# Mutating a minibinder against an ESAT-6-like protein

We start with a minibinder of 78 residues, folded into three helices, and the prediction cannot settle on how it sits against its target. That target is an ESAT-6-like protein from an Actinomycetota bacterium, possibly a single domain of it. Every structure and outcome here is computed, so effects on binding are a model's plausible guesses and have not been measured.

Target sequence: MVRIAITPDQVRGVANQFKQKSQESLNMASQLDSAVKNIQPQWEGMASQRFYTDFETWKQQMQKHAELLNNIGIELDRIANTMEEADRAAAGR

Starting binder sequence: EDEFLELFDADDGDSEEFLLRLLRAAKKQTLDFYGNMFRNFKYYLRHIGDDDDDDDDFKERLFEIFRDVFEKNLKSVL

Modelled complex:
């Protein structure tokens, strides 16, 4: 029956989770990039050239996904700050 | 991006439920993104290189790399 209202700290906790997932996606892109480029000198031909061209596109898509996650975290931090300002006004803090 | 901003403007009444829905939606979008990427990658491996020996070895090494990276990230999402 009783519900606890969401707090700025809870919003910031979710914001941090989005930022952590953003970092994990960037790390994934970096790990793939390093491992794939270690194969590159051993793999020659048209198939190799096409793969590395397409891989750069896939890497950019991963980086854009990480940017989206980080931006969500930033917006949640802005919401938490607005909630703190409202709480301060209401509580006299 | 625009749909994301509209979610912040929407008045669904319960802010806690909204934040949980947002987190769940982002986790689902991330899983869908990696699932699509892995599926496209497997399709691509079928269509590059018709040579039997050299391309097969590199395809297997690339598959293992992608699988290992996906498993690491999926454990953190799941």
């Amino acid at each position: 029956m009783v519900r606890i209202a969401i707090t700025p700290d809870q919003v910031r906790g979710v914001a941090n989770q989005f930022k952590q997932k953003s970092q994990e996606s960037l790390n994934m892109a970096s790990q793939l990039d390093s491992a794939v480029k270690n194969i590159q000198p051993q793999w020659e031909g048209m198939a190799s050239q096409r793969f590395y061209t397409d891989f750069e596109t896939w890497k950019q898509q991963m980086q854009k996904h990480a940017e989206l996650l980080n931006n969500i975290g930033i917006e949640l931090d802005r919401i938490a700050n607005t909630m703190e300002e409202a709480d301060r006004a209401a509580a006299g803090r | 991006e625009d749909e994301f901003l509209e979610l912040f403007d929407a008045d669904d009444g319960d802010s806690e439920e909204f934040l949980l829905r947002l987190l769940r939606a982002a986790k689902k979008q991330t899983l869908d993104f990696y699932g699509n990427m892995f599926r496209n990658f497997k399709y691509y491996l079928r269509h590059i290189g018709d040579d039997d020996d050299d391309d097969d070895d590199f395809k297997e090494r690339l598959f293992e790399i992608f699988r290992d990276v996906f498993e690491k990230n999926l454990k953190s999402v799941l």

Each trial mutates the best design so far, and a mutation is kept only if it comes out ahead. Where a pose is unsettled, any target neighbours named are tentative.

## V69I

What does one extra carbon do in the binder's third helix? The design comes out about level in the prediction, so V69 stays. The site lies near target Q31 and L32, but neither version has a reliable pose. Isoleucine keeps valine's branched, greasy character, which may be why little changes.

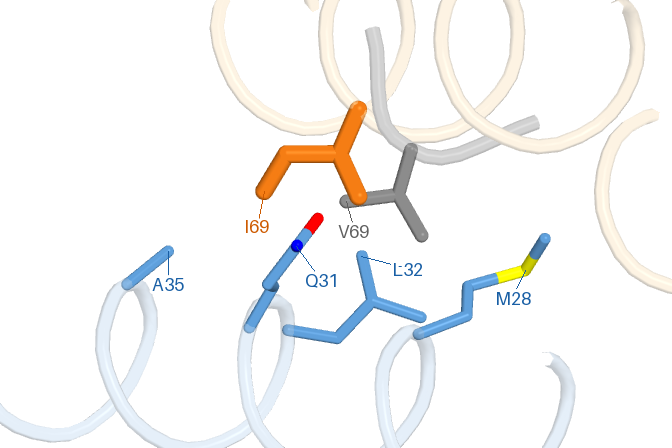
V69I near target M28, Q31, L32 and A35, with the old side chain gray, the new one orange and target residues blue. Throughout, dashed lines are the polar contacts of just the one model drawn; the discussion ignores those that don't recur across predictions.

## Y34Q

Can glutamine stand in for a tyrosine in the second helix? It comes out behind in the prediction. The pose remains uncertain, with target S25, M28 and H65 nearby. Glutamine can still form hydrogen bonds, so the loss may lie in tyrosine's broad ring or the reach of its hydroxyl.

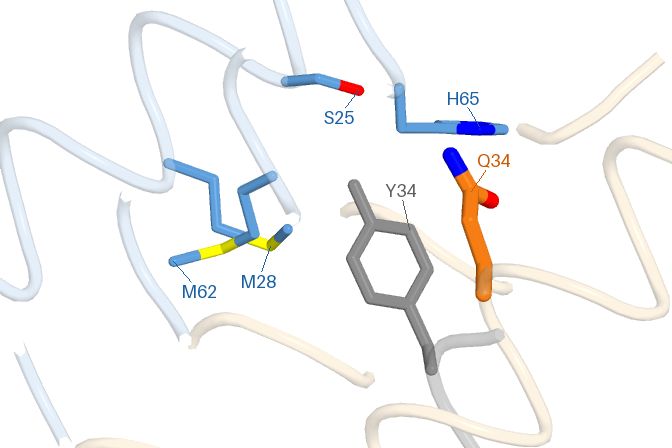
Y34Q with target S25, M28, M62 and H65.

## Y44Q

How does the same swap fare further along that helix? The prediction puts it behind the starting design. No contact can be trusted before or after, though a flexible amide is plausibly a poorer partner than tyrosine for the neighbouring aromatics, target F51 and W58.

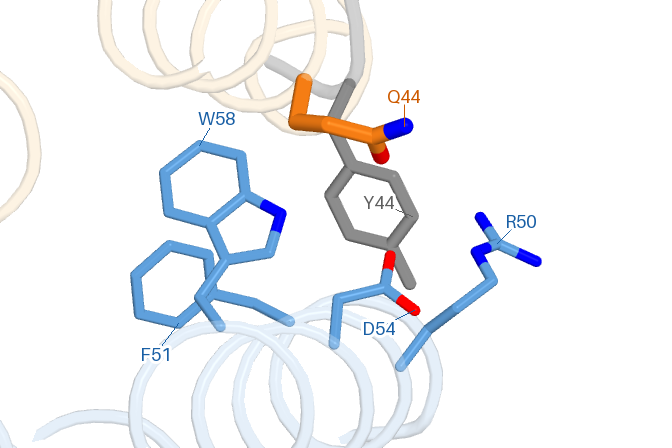
Y44Q with target R50, F51, D54 and W58.

## Y44F

What if position 44 keeps its ring and loses only the hydroxyl? This also falls behind, again without a settled pose. Since neither an amide nor a bare ring matches tyrosine, the site probably needs ring and hydroxyl together, with target D54 a possible partner for the latter.

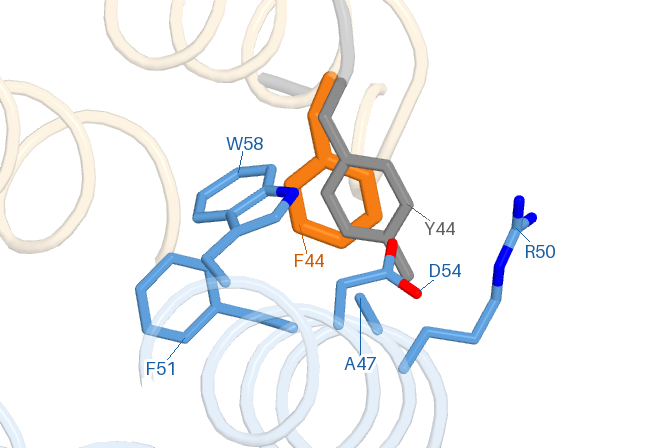
Y44F with target A47, R50, F51, D54 and W58.

## N73E

What happens when the third helix gains a negative charge? The predicted standing is about unchanged, and N73 stays. While the asparagine has no dependable placement, the glutamate rests against target M28 and comes close to the like charge of target E24. Packing and repulsion may roughly cancel.

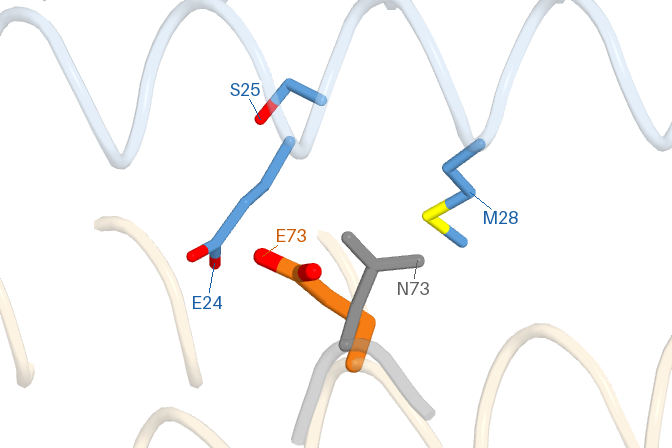
N73E with target E24, S25 and M28.

## F70Y

Does adding a hydroxyl to this third-helix ring matter? The two designs finish about even in the prediction. Neither docks convincingly, but the site, near target M28, seems to have room for a small polar addition.

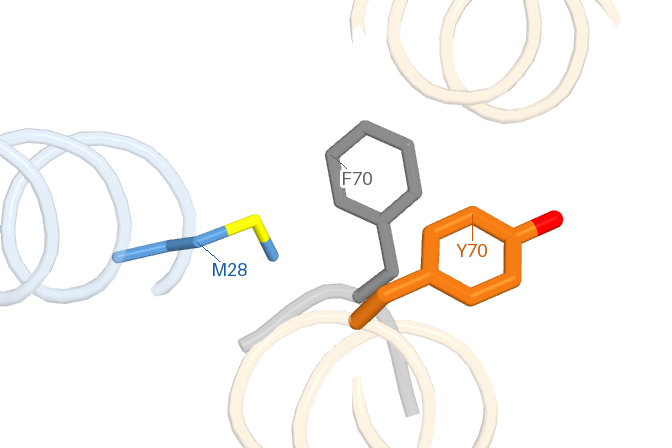
F70Y beside target M28.

## F8Y

And the same addition in the first helix? It comes out neither ahead nor behind. The pose is still unresolved, so no contact explains the result, and the binder keeps F8.

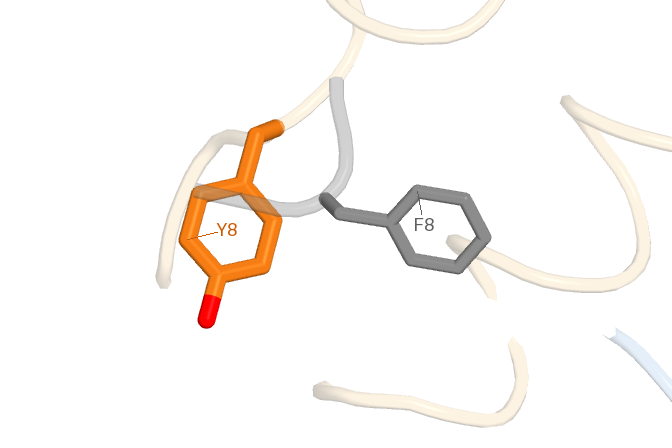
F8Y with the old binder laid onto the new pose and no target residue close enough to draw.

## F66Q

What comes of trading a third-helix phenylalanine for a polar amide? The design drops behind in the prediction. Both poses are doubtful, but the surroundings are hydrophobic, including target L32, F55 and W58. Burying an amide there would probably cost hydrogen bonds to water and return little.

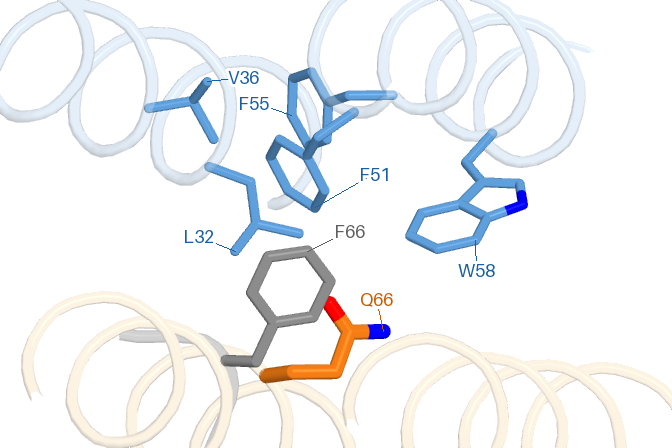
F66Q with target L32, V36, F51, F55 and W58.

## F58Y

How does tyrosine do near the start of the third helix? It roughly ties with phenylalanine. With the binder's placement still open, we can only infer that the shared ring serves much the same purpose near target I39 and W43.

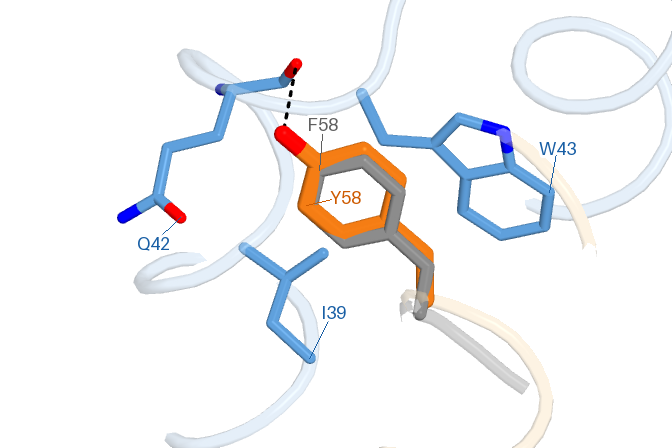
F58Y with target I39, Q42 and W43.

## F70V

What if position 70 loses its ring altogether? The prediction barely distinguishes the two, and the pose stays ambiguous. Tyrosine and valine both keep pace with phenylalanine, suggesting that size matters little at this spot beside target M28.

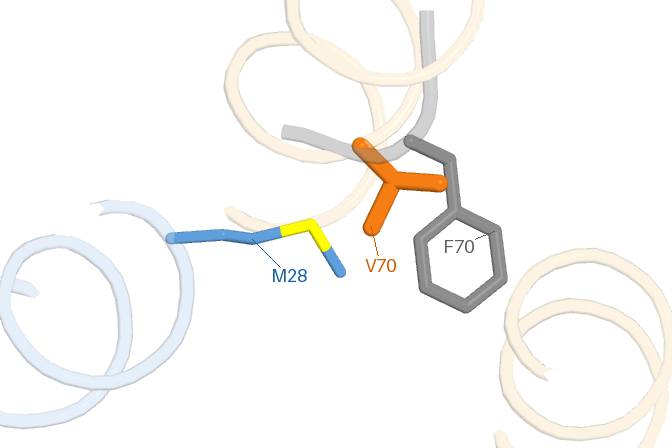
F70V beside target M28.

## L62K

Can lysine replace a leucine in the third helix? It comes out behind. There is no firm pose to inspect, but target V36, I39, W43 and F51 are close, and such a greasy pocket would offer a positive charge little compensation for leaving water.

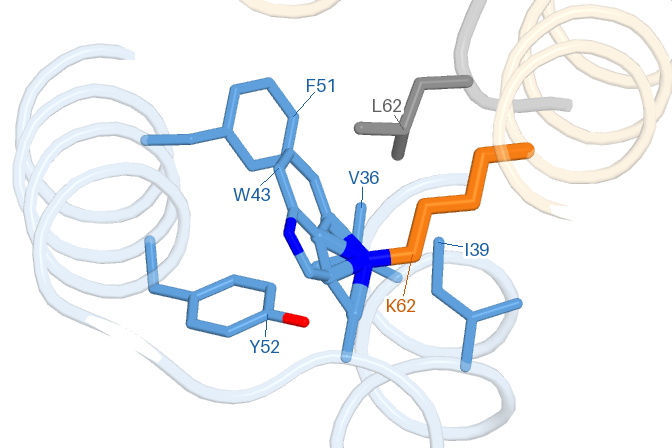
L62K with target V36, I39, W43, F51 and Y52.

## K72T

What does removing a positive charge from the third helix do? The predicted outcome is much the same, so K72 remains. The lysine has no dependable placement, and the threonine makes no lasting contact with the target, which may explain the indifference.

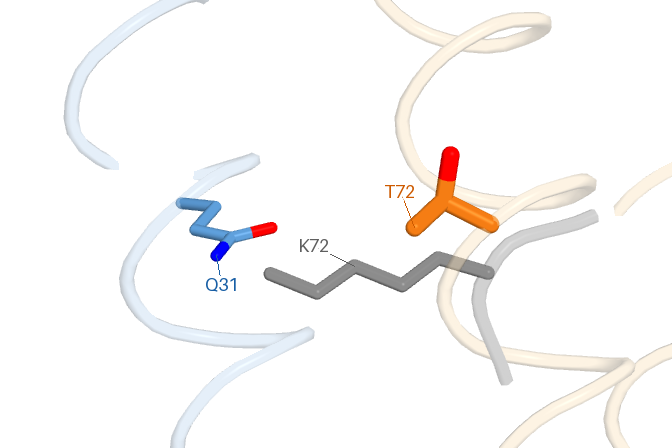
K72T near target Q31.

## L19N

How does a small amide fare in place of a leucine early in the second helix? It draws about level. One might expect a penalty near target V11 and L76, but both poses are uncertain and the contacts give no explanation. The binder keeps L19.

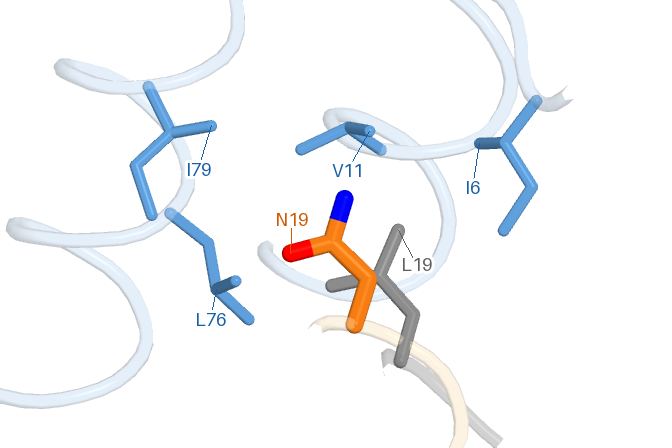
L19N with target I6, V11, L76 and I79.

## F41Q

What about glutamine for a phenylalanine in the second helix? The mutant trails in the prediction. Neither design has a trustworthy pose, though losing a flat, nonpolar face near target F51 and W58 is a reasonable guess at the cause.

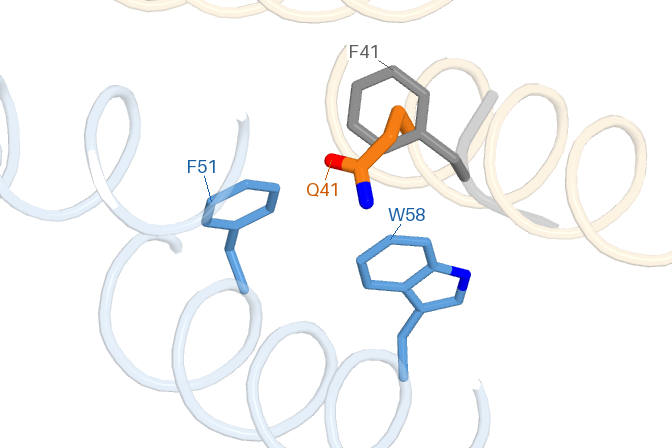
F41Q with target F51 and W58.

## L62V

What does a smaller hydrocarbon do at position 62? It comes out about even with leucine, and the pose remains undecided. Set beside lysine, this suggests that staying nonpolar matters more here than exact size.

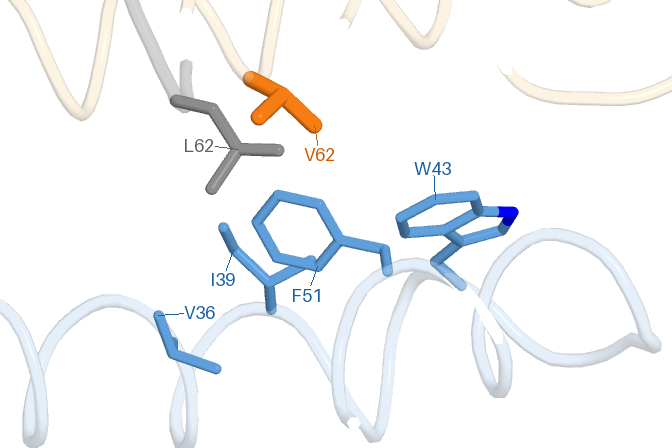
L62V with target V36, I39, W43 and F51.

## Y34V

Can a compact, nonpolar side chain serve at position 34? Valine lands behind tyrosine in the prediction, with no secure pose for either. A polar and a nonpolar replacement have now both lost ground, so tyrosine's particular shape and chemistry probably matter near target S25 and M28.

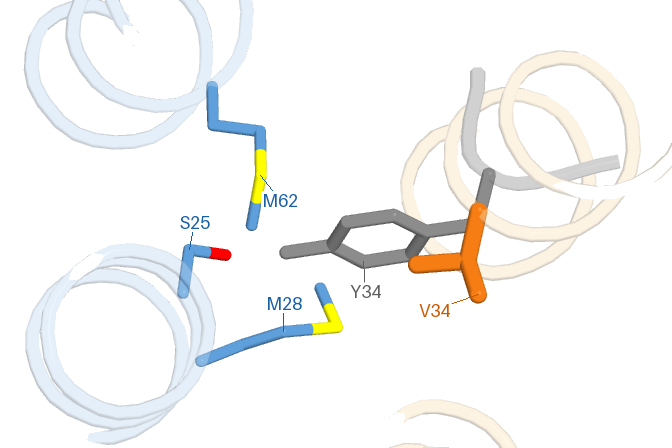
Y34V with target S25, M28 and M62.

## E16K

What does reversing a charge near the start of the second helix do? It makes no clear difference to the prediction. Target R3 is in the vicinity, but neither pose is firm enough to show an attraction or a repulsion. The starting design is still the best design so far.

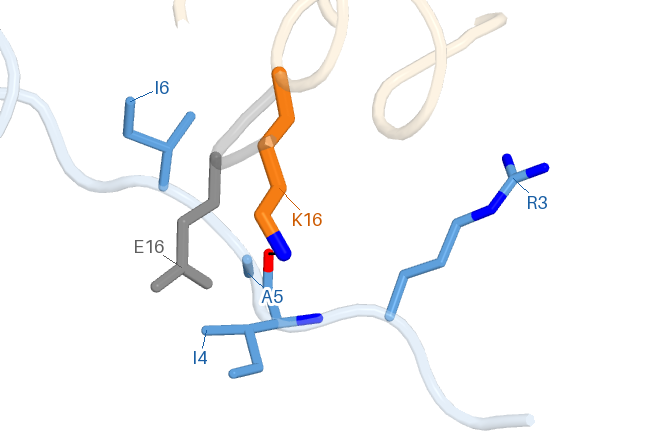
E16K with target R3, I4, A5 and I6.

## S15I

What happens when the serine next door becomes a branched hydrocarbon? The design comes out ahead in the prediction, and S15I is carried forward. With serine there is no settled pose. With isoleucine the binder has a placement, yet I15 itself makes no consistent contact with the target, so its contacts do not explain the gain. Extra nonpolar surface near target I6 is one possibility.

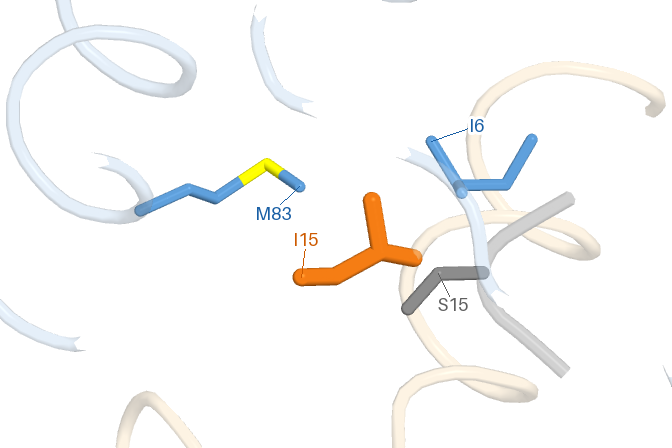
S15I with target I6 and M83.

## T30S

With I15 in place, what does removing a methyl group from the middle of the second helix do? The design comes out far ahead in the prediction, and T30S is kept. Binder T30 both hydrogen-bonds to target H65 and packs against it, whereas S30 keeps only the hydrogen bond.

Contacts shift elsewhere too. Binder L19 gains packing against target V11, binder F66 exchanges target V36 for W58, and binder V69 exchanges target M28 for Q31. Binder F41 loses its contact with target F51. The methyl may have crowded H65, so that removing it lets the helices seat differently while the hydroxyl keeps its partner.

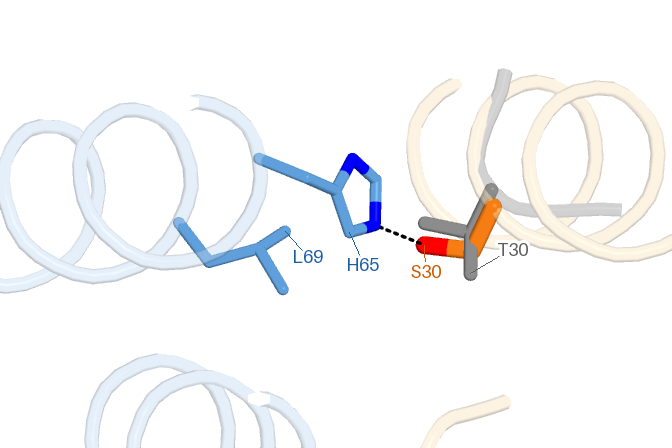
T30S with target H65 and L69.

## The resulting design

The best design overall is S15I/T30S, which comes out far ahead of the start and has a confidently predicted interface. T30S is tried only alongside I15, so its effect alone is unknown.

Final binder sequence: EDEFLELFDADDGDIEEFLLRLLRAAKKQSLDFYGNMFRNFKYYLRHIGDDDDDDDDFKERLFEIFRDVFEKNLKSVL

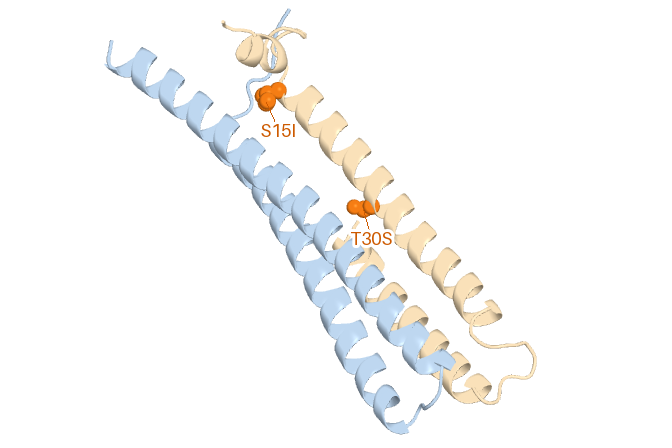
The whole final complex, with the target pale blue, the binder pale orange and the side chains that differ from the start as orange spheres.

## What does this target want from a binder?

The predictions favor a long hydrophobic face with a few well-placed polar groups, carried mainly by the binder's second and third helices.

At one end of the second helix, they favor nonpolar side chains. Binder I15 now touches target I6, while binder L19, L22, L23 and A26 cover a patch that includes target V11, V14 and F18. Just before the helix, binder D14 forms a salt bridge with target R3.

Further along, they favor a small hydroxyl at position 30 to hydrogen-bond with target H65, and tyrosines at 34 and 44. Binder Y34 hydrogen-bonds to target S25 and lies against M28 and H65. Binder Y44 packs against target F51 and W58 while hydrogen-bonding to D54 and the backbone of R50, which may explain why both substitutes fall behind. Between these anchors, binder F33, M37 and F41 cover target M62 and W58.

On the third helix, the predictions favor a nonpolar residue at 62, against target V36, I39, W43 and F51, and phenylalanine over glutamine at 66, against target L32, F55 and W58. Binder F58, I65 and V69 extend this surface, and binder D55, R61 and N73 hydrogen-bond to target W43, Q42 and Q31 respectively.

Positions 8, 16, 19, 58, 69, 70, 72 and 73 tolerate the mutations tried, but those comparisons start from an unsettled pose and are weak evidence. The predictions favor avoiding lysine at 62, glutamine at 41 or 66, the loss of either tyrosine at 34 or 44, and threonine's extra methyl at 30.